Tracing mutations at a nanobody interface

The target, a peptidase C39-like domain-containing protein from Lactobacillus: MNGHKYYFAANSHMLKGVQKVGKSSYLLSKSGKLQTGLKKYGRCWYFGNKQGKLQTGLKKVKKSTYNYFSPKTFRKYFKNVNTKKAYYWVSKKSGKVTGIRLNAAPIGQRPLVTGCKIVAATMMINYAGKKINKYQAAAATPRSSNPKLGFIGNPYSWSGTWIAPSGLARLVQKYLGRYKIMTGASLSALKKQVFSGHPVVTWVSWVDNFPNHALLLTGYNKSRIYYNDPWTGKKSSMTSSTFWNHYARLTWLGGNHRALSY

The starting nanobody, numbered sequentially: EVQLVESGGGLVQAGGSLGLSCSASGLTVSNYFNGWYRQAPGKQREFVARIVSRSITYYADTVKGRFTISRDNAKNTVYLQMNSLKPEDTAVYYCSSNNVDTGEYWGQGTLVTVSS

A model of the two together, with the target as the first chain:
């Protein structure tokens, strides 16, 4: 048969639609042909790899286009998806994934009154799969009068001020064995990092009335940036333009495109 | 070269008042956190006050309500007004300026002695 793979039931009837073969599932056309790639059958869409194995979860189906496929039915979603690790915004019209929110647990920074960067990193490290608390993170964070090397002052008191991404990277390196300094990152680059499943510590100015603060960037959709705020200990959001103003607008105290991930 | 020079220290009776000044050169104070710290004999240096802007100040609990930090950007000078002084306020007082790009600068200190 014309270089295509076909499957038959035990009674020699040609199989069609979604069929389980061994441990994998496949899509067969109405003529019984094995399908690969993004294909419609009936009212539903499916995605097979090069061998025709139906894929599940978040999948890149075209350049710059992601869809989400049900783990149970293999069907493309045309509605938002809530998973254990992340929430996905999905267009009802096209099924395009247009946003994500990582399910990173928030941690309040008290009693670390000036430890917002340390606690934002703690949340990120925990999301990455290493369980630490904010006190372990504070003890492991280098101290230095040079913020590129460590935290200035005492994070438990107002003597503390800040730490630069390169200084905070030493804490991340200790627990994750890797880090990614993202200073200079555009909003698009930050979104791409989060979409890959990695939250981002972002330096911001004038959030919670602090000239110098940090937020853990956890998600975005078409209009909003989602984050965990170590000051409030809560998940929150702001518009993308508001976030950009706090993150990108230069202050010598904070913001200025400073970011750290892994 | 950056220099921070404290002045205004001296001997004062308990319940009295004293004003400290910190003159800066080689930096513009409005681009920094400006702060006061103190170190009593045999003790660690401790935070007293910080100013970021006219409306954004921080104080240690031990001085809140008695001390006021302020800044004159035109004179490039930071001030600490100390009222209702106690013998426990006796220390060498240091001014400090820092930001995330340059790190910390410190003055030489000025001695404040509060007698009972």
């Amino acid at each position: 048969m014309n270089g295509h793979k076909y499957y038959f039931a035990a009674n020699s009837h040609m199989l069609k639609g979604v069929q389980k073969v061994g441990k994998s599932s496949y899509l067969l056309s109405k003529s019984g042909k094995l399908q690969t790639g993004l294909k419609k059958y009936g009212r539903c869409w499916y995605f097979g790899n090069k061998q025709g194995k139906l894929q599940t979860g978040l999948k890149k189906v075209k350049k710059s286009t992601y869809n989400y496929f049900s783990p149970k039915t293999f069907r493309k979603y045309f509605k938002n998806v809530n998973t254990k690790k992340a929430y996905y915004w999905v267009s009802k019209k096209s099924g395009k994934v247009t946003g994500i929110r990582l399910n990173a647990a928030p941690i309040g920074q008290r009693p670390l009154v000036t430890g917002c960067k340390i606690v934002a990193a703690t949340m990120m490290i925990n999301y990455a799969g290493k369980k630490i608390n904010k006190y372990q993170a504070a003890a492991a964070t280098p101290r230095s009068s040079n913020p590129k090397l460590g935290f200035i002052g005492n994070p438990y008191s107002w003597s503390g001020t800040w730490i630069a991404p390169s200084g905070l990277a030493r804490l991340v390196q200790k627990y994750l064995g890797r880090y990614k300094i993202m200073t200079g990152a555009s909003l698009s680059a930050l979104k791409k990092q989060v979409f890959s499943g990695h939250p981002v510590v972002t330096w911001v100015s004038w959030v919670d009335n602090f000239p110098n603060h940090a937020l853990l960037l956890t998600g975005y959709n078409k209009s909003r940036i989602y984050y965990n705020d170590p000051w409030t200990g809560k998940k929150s959001s702001m518009t993308s333009s508001t976030f950009w103003n706090h993150y990108a607008r230069l202050t010598w105290l904070g913001g200025n495109h400073r970011a750290l991930s892994y | 070269e950056v220099q921070l020079v404290e002045s205004g220290g001296g001997l004062v009776q308990a319940g009295g008042s004293l004003g400290l000044s910190c003159s800066a050169s080689g930096l513009t104070v409005s681009n920094y956190f400006n702060g006061w710290y103190r170190q009593a004999p045999g003790k660690q240096r401790e935070f007293v006050a910080r100013i970021v802007s006219r409306s954004i100040t921080y104080y240690a609990d031990t001085v809140k309500g008695r001390f006021t930090i302020s800044r004159d950007n035109a004179k490039n000078t930071v001030y600490l007004q100390m009222n209702s002084l106690k013998p426990e306020d006796t220390a060498v007082y240091y001014c400090s300026s820092n930001n995330v790009d340059t790190g910390e600068y410190w003055g030489q200190g000025t001695l404040v002695t509060v007698s009972s």

The site consisted of target loops rich in tryptophan. Binder CDR1 lay against W252, L253 and T161, CDR2 against W158, W206 and P211, and CDR3 stretched from S145 to R258. Every structure and outcome here was computed, with no experimental confirmation. Each candidate was built on the template, the best design so far, and compared with it. Mutated positions always belong to the binder, and their partners to the target.

The first candidate carried S30→D/Y32→L/D101→L. S30 and Y32 grazed W252, while D101 formed a salt bridge with R258. Adding these mutations was predicted to make binding much weaker. No reliable pose emerged, and the starting design remained the template. Leucine cannot pair with arginine's charge, which may explain the loss.

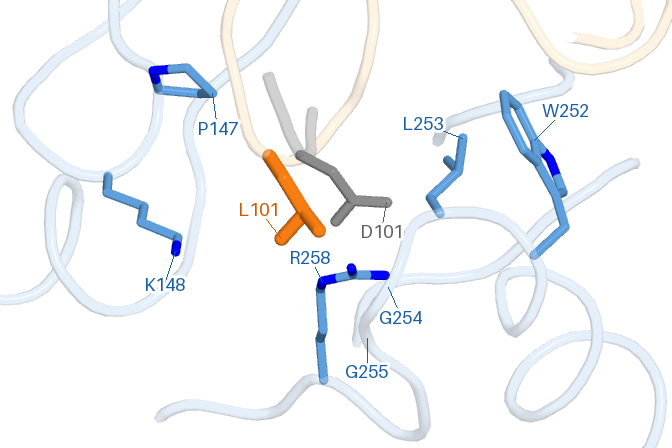
D101→L near target R258 and K148, with the old side chain in gray, the new one in orange and target residues in blue. Here and below, any dashes link polar atoms that lie close in one sampled model; the text counts only contacts that most of the models share.

In F33→R/N98→I/N99→I, F33 had rested on T161 and L253, N98 had hydrogen-bonded to T161, and N99 had brushed P147 and W252. Swapped into the template, the trio severely impaired modelled binding. Its placement was uncertain, but trading an aromatic ring for a charge and removing a hydrogen-bonding group were both plausible costs.

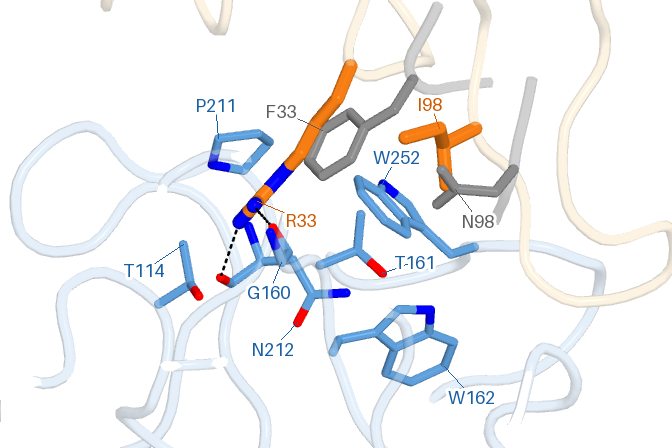
F33→R/N98→I with target T161, W162 and W252.

Y32→T/Y58→R/V100→M altered a marginal neighbor of W252, a tyrosine lying against W158, and a valine touching W162, L253 and R258. With these mutations, the complex was predicted to form more readily, and this became the template. T32 and R58 kept their predecessors' partners. M100 met W162, A164 and R258, while N98 stopped packing against T161. Arginine can lie across a tryptophan ring and methionine can mold itself to one, though no mutation could be credited alone.

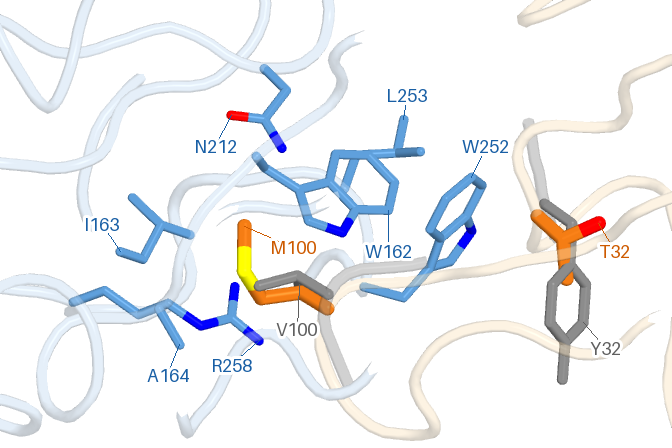
V100→M/Y32→T with target W162, A164, L253 and R258.

Next came N31→F/M100→Q/G103→A. N31 had leaned on W252, M100 on W162, A164 and R258, and G103 had skimmed S145 and P147. The computed effect was strongly unfavorable, with no dependable pose. Polar glutamine may have suited W162 less than methionine did, or the CDR3 loop may have needed glycine's flexibility.

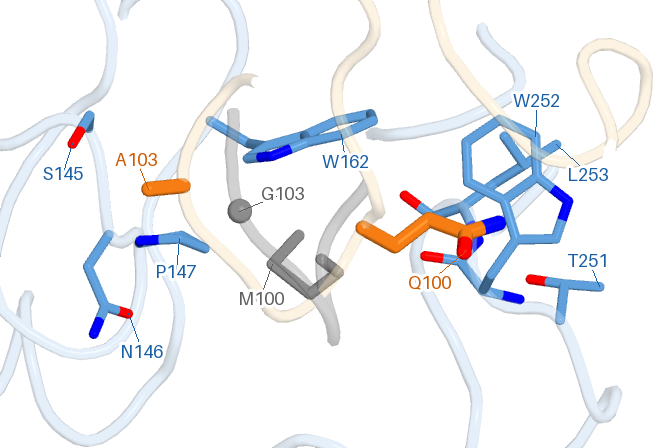
M100→Q/G103→A laid onto the template's pose, near target P147 and W162.

R58→Q/M100→D/G103→E replaced the arginine on W158, the methionine on W162 and the glycine beside P147. These changes were expected to weaken binding greatly. The nanobody could not be placed with confidence, perhaps because a short, charged aspartate was a poor substitute for methionine's nonpolar surface.

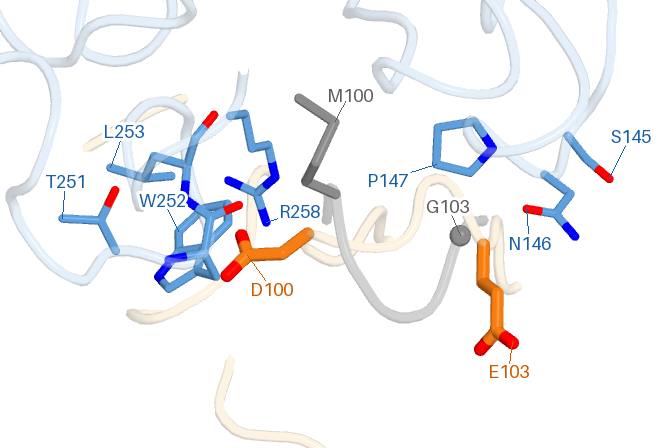
M100→D/G103→E laid onto the template's pose, near target P147, L253 and R258.

Another candidate combined F33→V/N98→D/E104→K. In this template F33 touched T161, W162, P211 and L253, and N98 touched I152 and W162. E104 lay against I152 and made a backbone-to-backbone hydrogen bond with S145. The combination sharply reduced predicted binding and left the pose unresolved. Valine probably could not fill the ring's space, although either new charge might also have contributed.

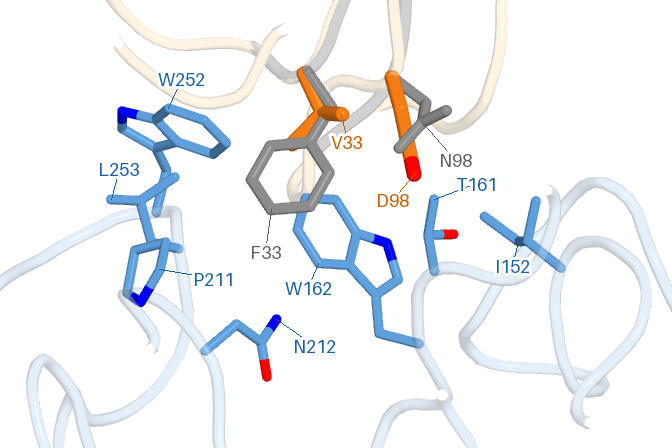
F33→V/N98→D with target I152, T161, W162 and P211.

N99→L/D101→T/E104→Q stayed within CDR3, where N99 rested on W252, D101 paired with R258, and E104 met S145 and I152. The modelled complex formed far less readily, and no credible arrangement was found. Both acids had been neutralized, and losing the partner of R258 was a likely cost.

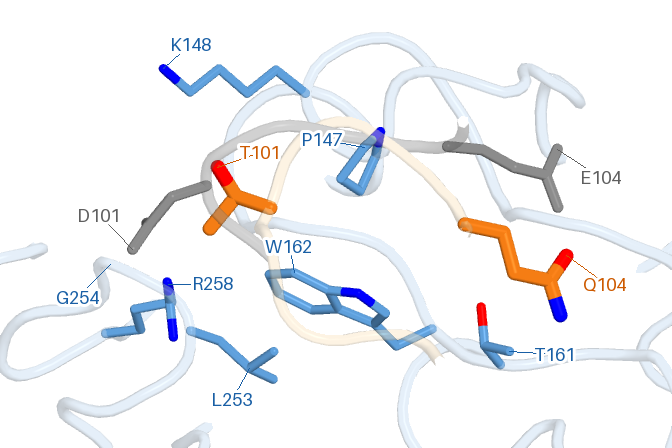
D101→T/E104→Q with target P147, K148 and R258.

F33→Y/S53→D/D101→M changed the ring beside T161 and W162, a serine at the edge of W206, and the aspartate facing R258. The predicted effect on binding was highly unfavorable. Without a trustworthy pose, the added hydroxyl and the new acid were hard to judge, but methionine could not have preserved the salt bridge.

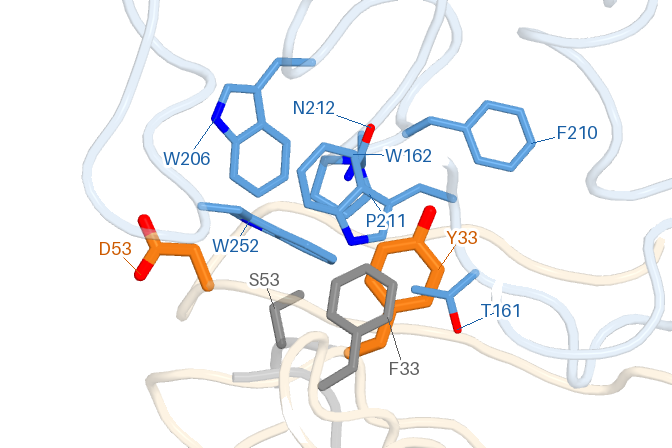
F33→Y/S53→D with target T161, W162, W206 and P211.

In S30→D/N31→Y/D101→Y, the original S30 had grazed W252, N31 had packed against it, and D101 had paired with R258. These mutations were predicted to make binding far weaker, and no clear pose remained. Like leucine, threonine and methionine before it, tyrosine at 101 lacked a negative charge, a pattern suggesting that the acid mattered.

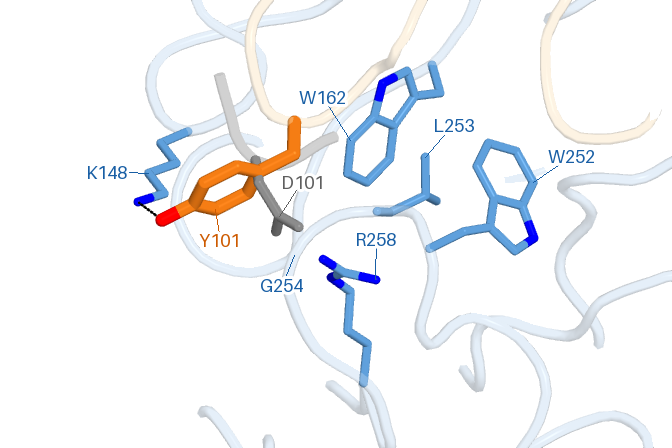
D101→Y with target K148, L253 and R258.

N31→L/F33→A/V52→L altered the contact with W252, the ring between T161 and L253, and a valine resting on P211. In the template, they badly impaired computed binding and gave no settled placement. Alanine may have left a gap that slightly larger neighbors could not make up for.

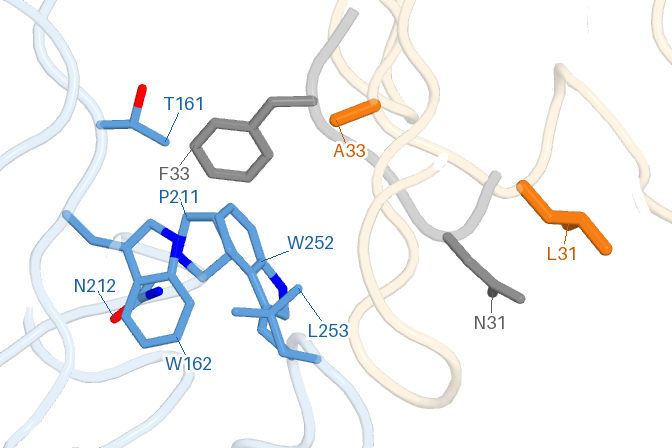
F33→A/N31→L with target T161, P211, W252 and L253.

The next candidate was S53→T/N98→D/E104→R. S53 had brushed W206, N98 had lain against I152 and W162, and E104 had engaged S145 and I152. The complex was predicted to form much more readily, and this became the template. D98 packed against T161 and hydrogen-bonded to it. R104 kept the S145 backbone bond and the I152 contact while gaining a hydrogen bond to the S159 backbone. T53 stayed peripheral, and M100 left A164. The new hydrogen bonds probably helped, as arginine's long side chain is well suited to reaching backbone carbonyls. D98 had fared poorly alongside V33 and K104, however, so any benefit depended on context.

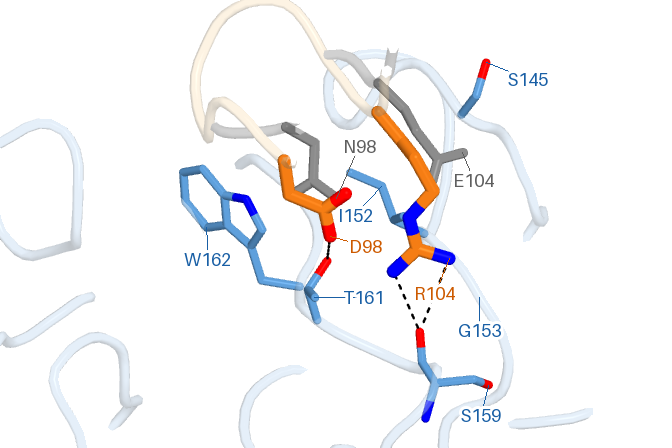
E104→R/N98→D with target S145, I152, S159 and T161.

R58→Y/T102→M/G103→Y restored tyrosine against W158 and enlarged T102 and G103, which both lay lightly beside P147. The modelled effect was markedly unfavorable, without a convincing pose. Since the starting design had accommodated Y58, crowding or stiffening of CDR3 seemed the likelier cause.

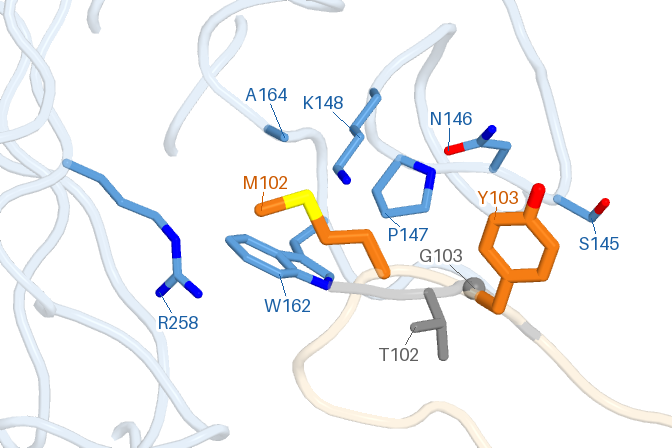
T102→M/G103→Y laid onto the template's pose, near target S145, P147 and K148.

R50→V/D98→Q/R104→M replaced side chains that hydrogen-bonded to the target: R50 to the W158 and G160 backbone, D98 to T161, and R104 to the S159 backbone. Binding was expected to be much weaker, and the pose was undetermined. Neither valine nor methionine can donate side-chain hydrogen bonds, so the hold on this loop had probably been lost.

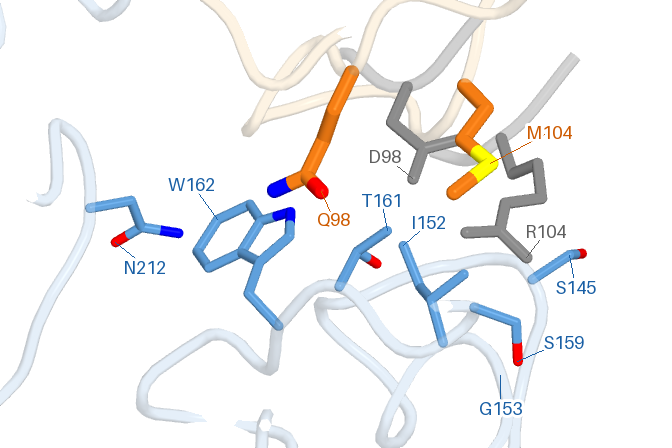
R104→M/D98→Q with target I152, S159 and T161.

In F33→Y/R58→K/D98→S, F33 had touched T161, W252 and L253, R58 had lain on W158, and D98 had bonded to T161. Swapped into the template, these mutations greatly impaired predicted binding. Y33 nonetheless added a contact with W162 and a hydrogen bond to N212, K58 stayed on W158, and binder R54 reached W206. But S98 only skimmed I152 and T161, and D101 lost its salt bridge with R258. These losses apparently outweighed the gains.

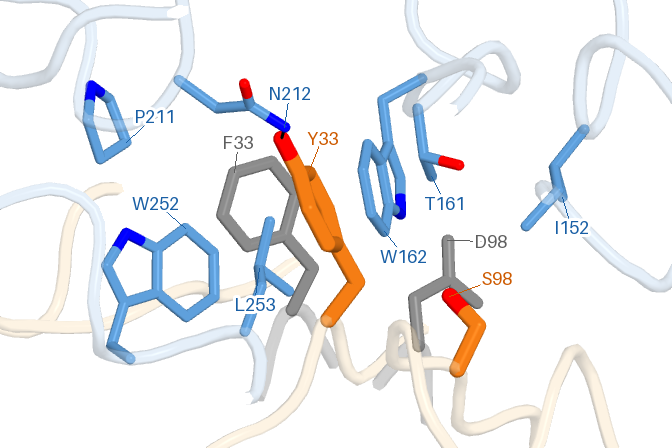
F33→Y/D98→S with target T161, W162 and N212.

The best design overall carried Y32→T/S53→T/Y58→R/N98→D/V100→M/E104→R. It had a confidently modelled interface and was predicted to bind far better than the starting nanobody.

Its sequence: EVQLVESGGGLVQAGGSLGLSCSASGLTVSNTFNGWYRQAPGKQREFVARIVTRSITRYADTVKGRFTISRDNAKNTVYLQMNSLKPEDTAVYYCSSDNMDTGRYWGQGTLVTVSS

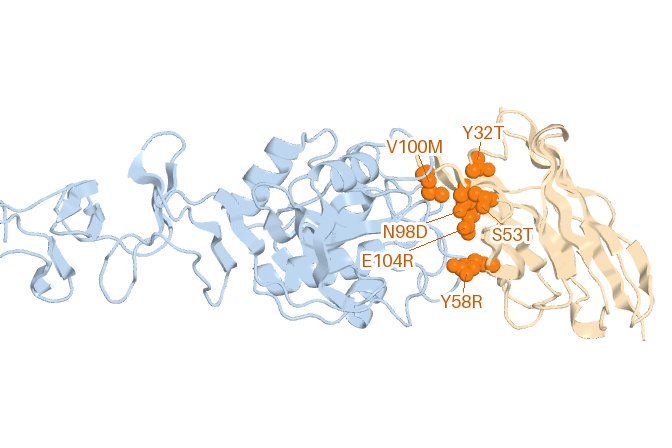
The whole final complex, with the target in pale blue, the binder in pale orange and side chains differing from the start as orange spheres.

For this target, the predictions favored hydrogen bonds to the W158–T161 loop, supplied by binder Y37, R50, D98 and R104, and an acid at 101 facing R258. Around these, they favored nonpolar packing: phenylalanine at 33 against T161, W252 and L253, methionine at 100 on W162, and V52 and I56 by P211 and W206. F47 and R58 covered target W158, and N31 rested on W252.

The changes to avoid were replacing F33 or D101, putting a polar residue at 100, enlarging G103, and exchanging R50 or R104 for nonpolar side chains. Because mutations always came in groups, these preferences remained inferences, best supported at 33 and 101, where varied replacements all accompanied large predicted losses.